Single mutations in a nanobody against a 3D domain-containing protein

A lone lysine supplies the only positive side chain in a site otherwise built largely from glycines and small polar or aliphatic residues. The site lies in the loops of a 3D domain-containing protein from Candidatus Epulonipiscium sp., and the sequence used here may be just one domain of that protein. The binder is a nanobody (VHH). All structures and binding effects described here are predicted by computation, and none is measured.

Target sequence: MVSSQITGEKLIQEAQNKIIERGTKSKNEIDGYTYAKALNVKATGYTPYDPGCNGITATGTQAKKGVIAVDPNVIPLGTKVYIPGYGKAVAEDVGGAIKGNKIDLCYTSKAEAYGWGVRNVTVYILND

Starting nanobody: EVQLVESGGGLVQAGGSLRLSCVASGINISDDTLAWYRQPPGNERDWVATILTKGTFYADSVKGRFTVSRDNAKNTLYLQMNSLEPEDTATYYCWDFDIKIWGQGTLVTVSS

This is the structural model for those sequences.
């Protein structure tokens, strides 16, 4: 089968550039959000009212739904994410038990936090 | 047995500087996430600054004026406070996010 040898070197380079552009143009989309990458983590739930919590995150924000605690070596503080089953969130908090591929989801009630339990989830790092 | 003890508070004129210390005993804080909070008279405790093993975060009201640091050899957290204003008057507390304990606090009064 005759293929690329019919095209000049310029046409081959243009085709390669288009393939590279398509390969670099991510079509990563989940629930209407575009994302840069995805991480699989174990997720638990907490409330700002749990024993040992002071209600303010490591970055100084109010601990509320939409905040997650992370290992900052895995997910830098300030990172915006989407987590199916929880929603949009920002990595704002830390904890001694939250290391590696583990996160803690902030809820405003113990019923919600307990109802979450412990689940493996995908965290989608948002493009913005 | 495990304690965080703040010191260095006192009376200072507006525009002045002060360095607070928080000495840990009974635990090594070298790898911990640590923070300073403050409680102005009659108000709730506010976040001031957080220090990680790499990186720092500051409340907007103190950014550029306060510097958080640590000295692992002395097992001590510091808060350098410059260009102090009367609204900086508060009891300052250190907090360890990893073990979830507070210090006792040190009072800073900034007079106009």
């Amino acid at each position: 089968m005759v293929s690329s040898q019919i095209t000049g070197e310029k046409l081959i380079q243009e085709a390669q550039n288009k393939i590279i552009e398509r390969g670099t143009k991510s079509k990563n989309e989940i629930d209407g959000y575009t994302y840069a990458k995805a991480l699989n983590v174990k997720a638990t739930g907490y409330t700002p009212y749990d024993p040992g919590c002071n209600g303010i995150t490591a970055t100084g924000t109010q601990a509320k739904k939409g905040v997650i605690a992370v290992d900052p070596n895995v997910i830098p503080l300030g990172t915006k994410v989407y987590i199916p089953g929880y929603g949009k969130a920002v990595a704002e908090d830390v904890g001694g038990a939250i290391k590696g591929n583990k996160i803690d989801l902030c809820y405003t009630s113990k019923a919600e936090a307990y109802g979450w339990g412990v689940r493996n989830v995908t965290v989608y790092i948002l493009n913005d | 047995e495990v304690q965080l003890v703040e010191s260095g508070g006192g009376l200072v004129q507006a525009g002045g500087s002060l360095r607070l210390s928080c000495v840990a005993s009974g635990i090594n804080i070298s790898d911990d996430t640590l923070a300073w909070y403050r409680q102005p008279p009659g108000n709730e405790r506010d976040w001031v600054a957080t220090i990680l093993t790499k990186g720092t975060f500051y409340a907007d009201s103190v950014k550029g004026r306060f510097t958080v640091s640590r000295d692992n050899a002395k097992n001590t957290l510091y808060l350098q406070m410059n260009s102090l204003e009367p609204e900086d008057t508060a009891t300052y507390y250190c907090w360890d996010f990893d073990i979830k304990i507070w210090g006792q606090g040190t009072l800073v009064t900034v007079s106009s």

Residues are numbered sequentially along each chain, not by an antibody scheme. In the starting model, the nanobody's CDR2 and framework lie against the target's loop from Asn54 to Gly60, with CDR2 also reaching Leu77. CDR1 meets the target's Val94, and CDR3 spans from its Gly52 to the lysine, Lys99. Each step makes one mutation in the nanobody and is compared with the working design, the best sequence so far.

The first step is p.Asp98Thr in CDR3, where the aspartate rests on the target's Gly96 and forms a salt bridge with Lys99. The mutation is predicted to be neutral, and the working design stays as it is. Threonine keeps the Gly96 contact but gives up the salt bridge. The charge pair therefore seems dispensable here, at least when another short, polar side chain fills the place.

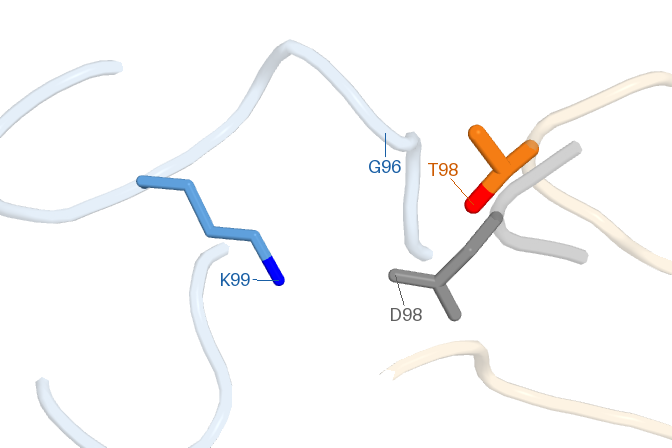
The p.Asp98Thr mutation beside the target's Gly96 and Lys99, with the old side chain in gray, the new one in orange and target residues in blue. These views use one predicted model apiece and draw its polar contacts as dashes; the text counts only contacts that most of the models share.

In CDR2, Thr50 sits against the target's Ala58 and hydrogen-bonds to its backbone. The mutation p.Thr50Ala is disfavored by the calculation and is set aside. The variant cannot be placed reliably on the target, so its contacts are unknown. Alanine has no hydroxyl and less bulk, and probably loses both the hydrogen bond and some of the fit.

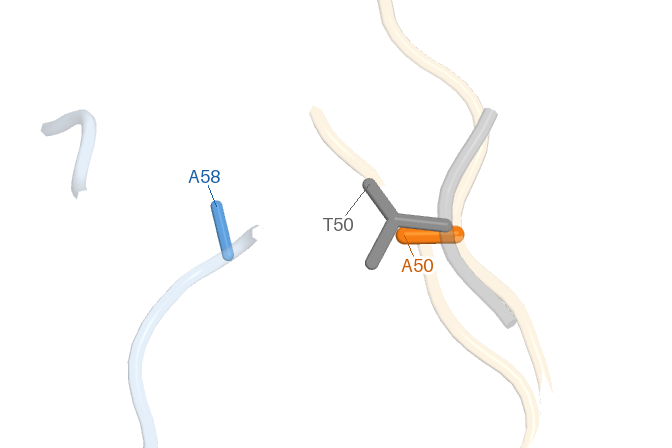
Position 50 in p.Thr50Ala, shown with the target's Ala58.

The next step, p.Thr33Gln, lengthens a CDR1 residue that leans on the target's Val94. Predicted affinity rises, and this variant becomes the working design. Gln33 still meets Val94, while elsewhere the nanobody's Phe57 loses its contact with the target's Thr59. Glutamine's longer, uncharged chain may lie more comfortably along the valine, but no new contact accounts for the gain.

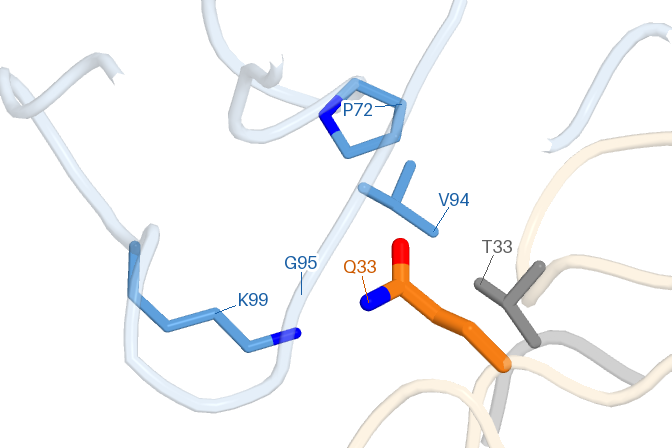
The p.Thr33Gln mutation among target residues Pro72, Val94, Gly95 and Lys99.

With Gln33 in place, p.Thr50Met replaces the threonine that hydrogen-bonds to the backbone of the target's Ala58. It is predicted to be strongly deleterious, and Thr50 stays. No trustworthy complex emerges. Like alanine, methionine lacks a hydroxyl, and its length may also be hard to accommodate so close to the target's main chain.

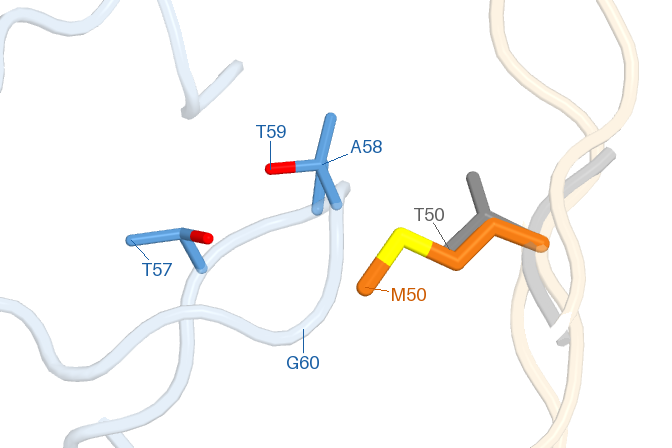
The p.Thr50Met variant laid onto the earlier design's pose, with the target's Thr57, Ala58, Thr59 and Gly60.

Phe97 in CDR3 contacts the target's Thr57, Ala58 and Val94, bridging two loops. With p.Phe97Trp, predicted affinity falls sharply, and the mutation is dropped. The position of the nanobody becomes uncertain. Tryptophan is still aromatic, so the likely difficulty is shape: its double ring may be too large for the space between the loops.

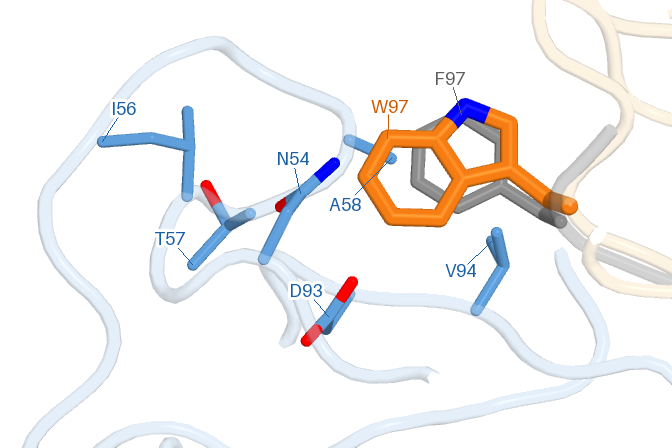
The p.Phe97Trp mutation with target residues Asn54, Ile56, Thr57, Ala58, Asp93 and Val94.

The mutation p.Thr50Pro puts a ring in place of the CDR2 threonine that touches and hydrogen-bonds to the target's Ala58. The calculation disfavors it heavily, so it is not kept. Again there is no dependable model of the complex. Proline removes the hydroxyl and may also distort the nanobody's strand. Alanine, methionine and proline all lack a side-chain hydrogen-bond donor, which suggests that this bond matters.

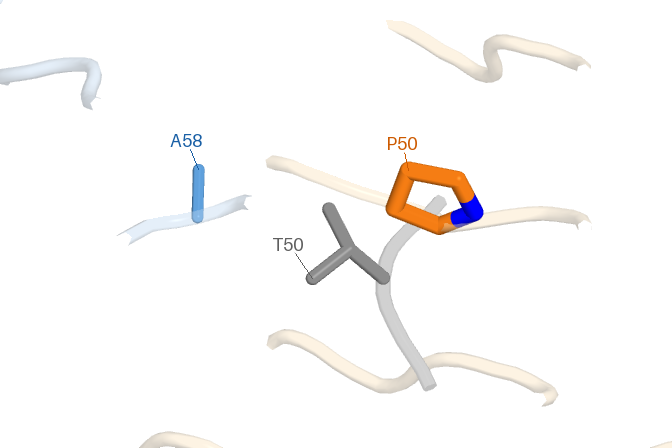
Position 50 in p.Thr50Pro, next to the target's Ala58.

Nearby in CDR2, Leu52 lies against the target's Pro72 and Leu77 in the working design. The step p.Leu52Phe is predicted to be highly damaging, and leucine is retained. The calculation does not settle on a binding arrangement. Both side chains are hydrophobic, so this small nonpolar patch probably selects for shape as well, suiting a branched chain better than a broad, rigid ring.

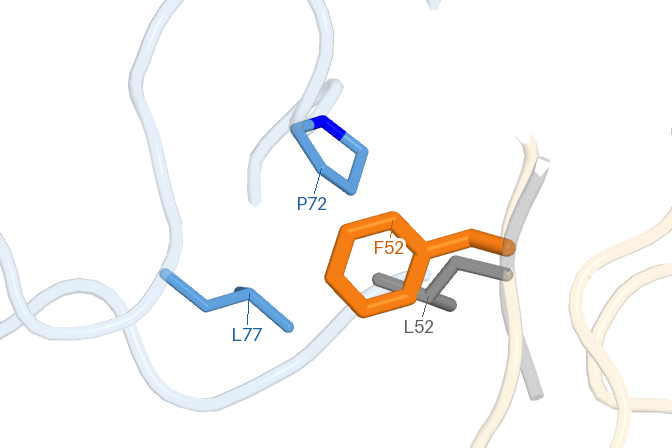
The p.Leu52Phe mutation facing the target's Pro72 and Leu77.

At the same position, p.Leu52Glu offers a carboxylate to the target's Pro72 and Leu77 in place of the leucine that covers them. Predicted affinity falls steeply, and the working design is unchanged. The variant's placement is unreliable. Burying a charge against proline and leucine would cost it its surrounding water without supplying a partner, a plausible source of the penalty.

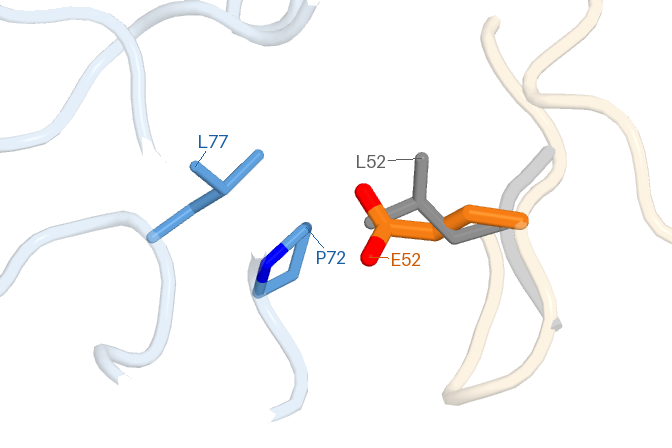
The p.Leu52Glu variant superimposed on the earlier design's pose, with the target's Pro72 and Leu77.

Trp95, at the base of CDR3, only grazes the target's Gly52 and Asn54. Trimming it with p.Trp95Ala is predicted to be severely deleterious, and the tryptophan stays. No convincing complex is found. Such light contacts hardly explain so large a loss. The ring may instead support CDR3 and the neighboring framework side chains, holding the binding surface in shape.

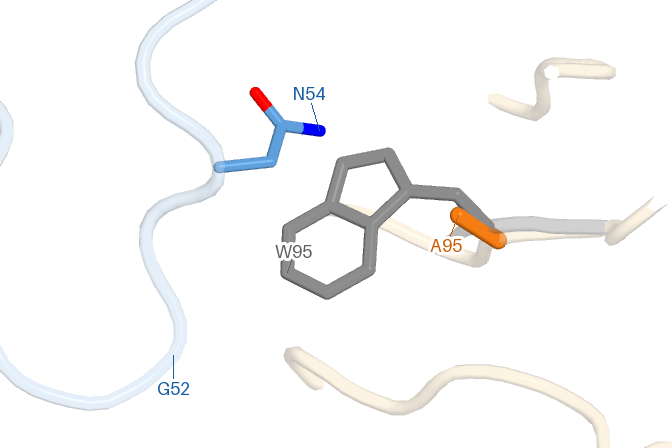
The p.Trp95Ala variant laid onto the earlier design's pose, near the target's Gly52 and Asn54.

The step p.Phe97Leu exchanges the CDR3 ring that meets the target's Thr57, Ala58 and Val94 for a smaller aliphatic chain. It is strongly disfavored by the calculation and is discarded. The model leaves the binding mode unresolved. Leucine preserves the hydrophobic character, but it may lack the reach and flat face needed to engage both target loops together.

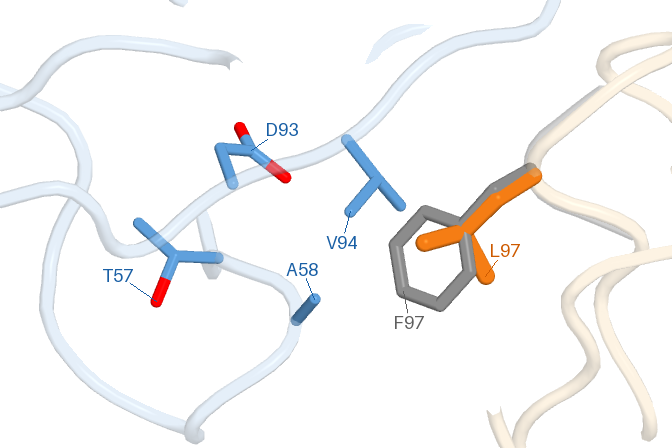
The p.Phe97Leu variant placed on the earlier design's pose, with target residues Thr57, Ala58, Asp93 and Val94.

With p.Phe97Ile, the same contacts to the target's Thr57, Ala58 and Val94 pass to a side chain that branches close to the backbone. This mutation is predicted to be very damaging, so Phe97 remains. It yields no credible placement either. Since one larger and two smaller hydrophobic residues all fare badly, the space appears closely matched to a single aromatic ring.

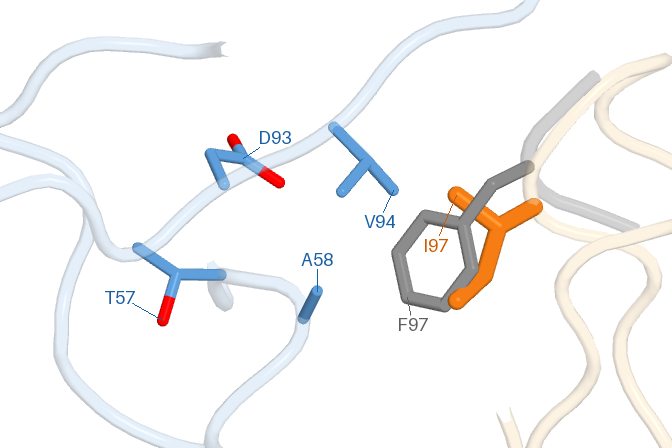
The p.Phe97Ile mutation beside the target's Thr57, Ala58, Asp93 and Val94.

Further along CDR3, Lys100 contacts the target's Gly52 in the starting model, but in the working design it merely brushes Pro51 and Cys53. The mutation p.Lys100Ser is predicted to be beneficial and joins Gln33 in the working design. Ser100 sits against the target's Gly52 and hydrogen-bonds to its backbone. Glycine leaves the main chain exposed, and a short polar residue can probably use that opening better than a long, flexible lysine.

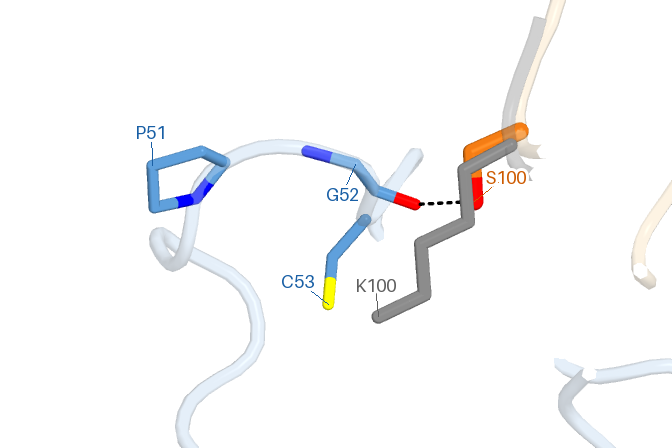
The p.Lys100Ser mutation with target residues Pro51, Gly52 and Cys53.

Back in CDR1, p.Gln33Arg replaces the glutamine that rests on the target's Val94. Predicted affinity falls a long way, and Gln33 is kept. The arginine variant has no well-defined position on the target. Threonine and glutamine are both shorter and uncharged, so arginine may crowd the loop or bring a positive charge too near the target's Lys99.

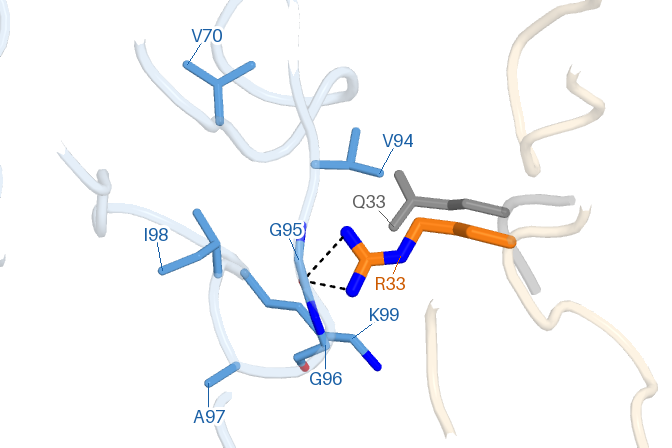
The p.Gln33Arg mutation with the target's Val70 and the stretch from Val94 to Lys99.

Phe57, just beyond the CDR2 turn, contacts the target's Leu77 and no longer reaches Thr59. The step p.Phe57Leu is strongly favored by the calculation and is carried forward with Gln33 and Ser100. Leu57 keeps the contact with the target's Leu77, and a hydrogen bond appears between the nanobody's Thr53 and the target's Asn73. The smaller side chain may let CDR2 settle closer, so that part of the benefit arises at a neighboring residue.

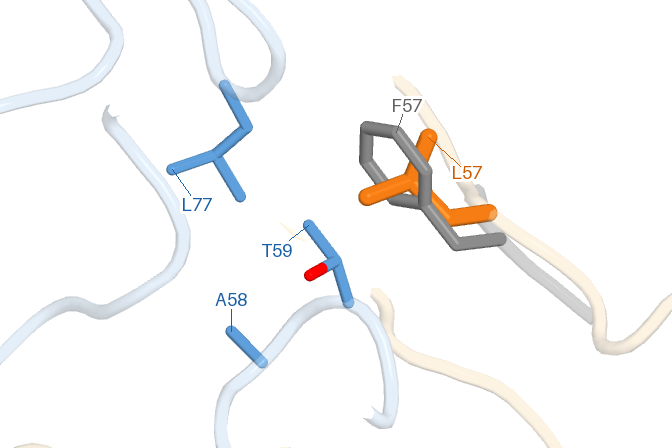
The p.Phe57Leu mutation near the target's Ala58, Thr59 and Leu77.

The mutation p.Asp98Arg reverses the charge of the CDR3 residue that touches the target's Gly96 and pairs with Lys99. It is predicted to be highly deleterious and is not adopted. The complex can no longer be modelled with confidence. Because threonine is tolerated in the starting design, losing the salt bridge is unlikely to be the whole cause. Repulsion from the lysine and added bulk beside the glycine are likelier contributors.

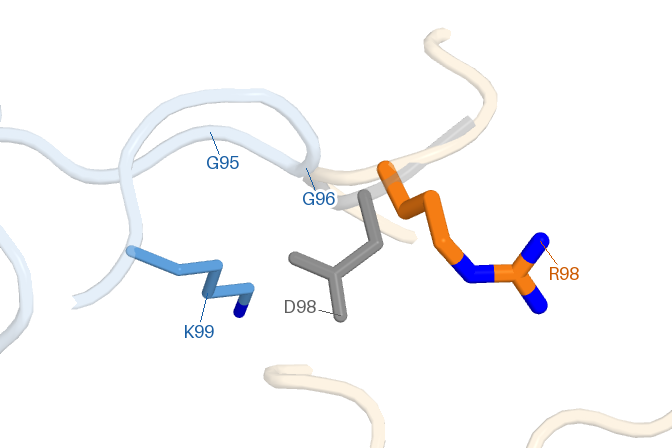
The p.Asp98Arg variant overlaid on the earlier design's pose, with the target's Gly95, Gly96 and Lys99.

The step p.Leu57Tyr returns an aromatic ring to the CDR2 position where leucine meets the target's Leu77. Predicted affinity falls substantially, and Leu57 stays. Tyr57 still contacts the target's Leu77, so the contacts alone do not explain the drop. Phenylalanine and tyrosine both trail leucine by a wide margin, which suggests that a ring is too bulky for the best fit here.

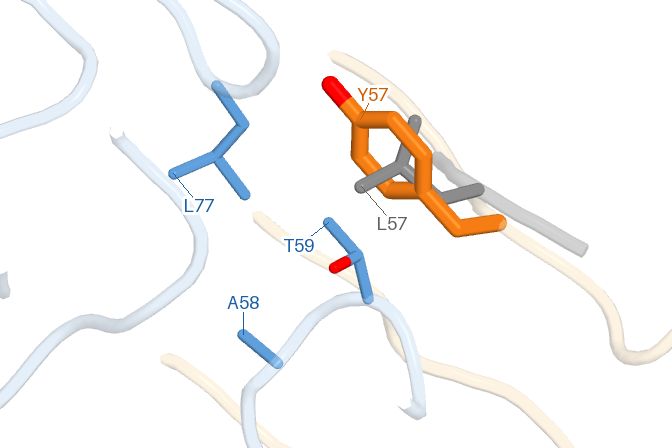
The p.Leu57Tyr mutation with target residues Ala58, Thr59 and Leu77.

In p.Asp98Leu, a nonpolar side chain replaces the aspartate that lies on the target's Gly96 and bridges to Lys99. The calculation strongly disfavors it, and Asp98 is retained. No reliable arrangement is obtained. Leucine can neither pair with the lysine nor hydrogen-bond through its side chain. Taken with the threonine and arginine results, this points to a preference for short, polar residues, although threonine is tested in an earlier background.

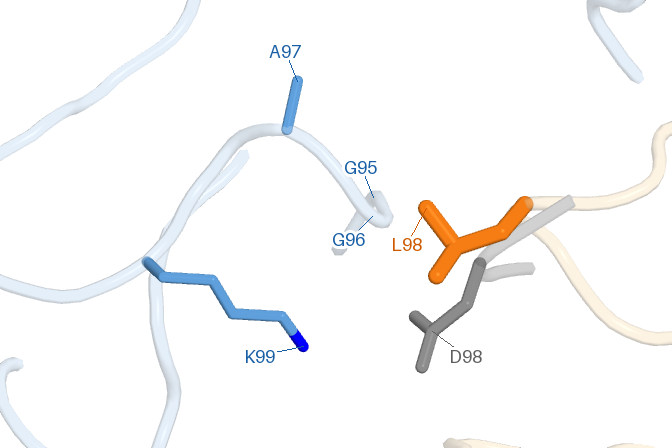
The p.Asp98Leu variant laid onto the earlier design's pose, beside the target's Gly95, Gly96, Ala97 and Lys99.

The mutation p.Leu52Ser shortens the CDR2 side chain that covers the target's Pro72 and Leu77. It is predicted to be severely damaging and is left out. How this variant would sit on the target is unclear. Serine is probably too small and polar to cover the patch. Together with phenylalanine and glutamate, it suggests that the position needs both leucine's hydrophobicity and roughly its shape.

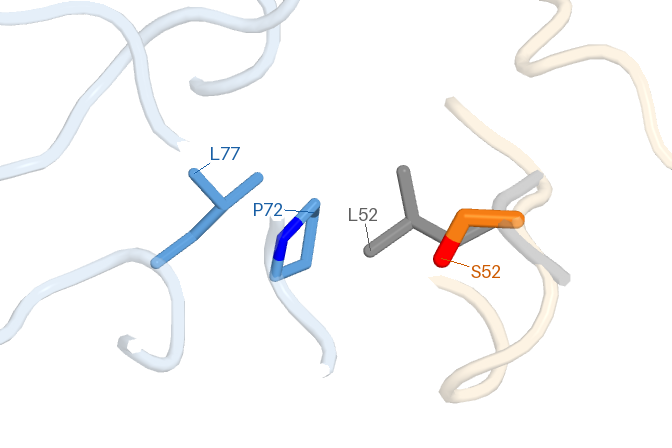
The p.Leu52Ser mutation opposite the target's Pro72 and Leu77.

The best design overall carries p.Thr33Gln, p.Phe57Leu and p.Lys100Ser. The calculation favors it strongly over the starting nanobody and models its interface with confidence.

Final nanobody: EVQLVESGGGLVQAGGSLRLSCVASGINISDDQLAWYRQPPGNERDWVATILTKGTLYADSVKGRFTVSRDNAKNTLYLQMNSLEPEDTATYYCWDFDISIWGQGTLVTVSS

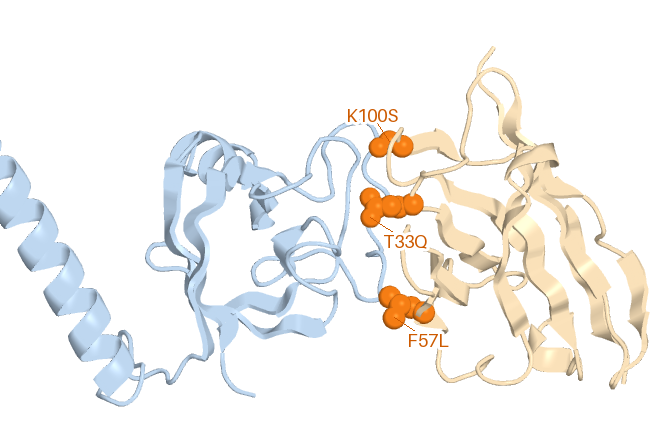
The whole final complex, with the target in pale blue, the nanobody in pale orange and the side chains that differ from the start as orange spheres.

In the final model, the nanobody's framework holds much of the target's loop from Asn54 to Gly60. Tyr37 hydrogen-bonds to the target's Asn54 and to the backbone of Ile56 and Thr57, while Arg45 bonds to the backbone of Asn54. Trp47 bonds to the backbone of the target's Ala58 and extends over Thr59 and Gly60, and Trp95 and Trp102 both rest against Asn54. Of these nanobody residues only Trp95 is tested, and the predictions favor keeping its large ring.

For this target, the predictions favor closely sized hydrophobic residues combined with short polar ones that reach exposed backbone. The nanobody's Phe97 spans the target's Thr57, Ala58 and Val94, and its Leu52 and Leu57 share the patch around Pro72 and Leu77, with Thr53 bonding to Asn73 alongside. Thr50 and Ser100 suit the target's main chain at Ala58 and Gly52. An uncharged glutamine at position 33 is favored over the target's Val94, and a short polar residue, aspartate or possibly threonine, at position 98 beside Lys99. The predictions argue against aromatic rings at nanobody positions 52 and 57, charged or small polar residues at 52, larger or aliphatic replacements at 97, loss of the hydroxyl at 50, leucine at 98, and arginine at 33 or 98 near the target's lysine.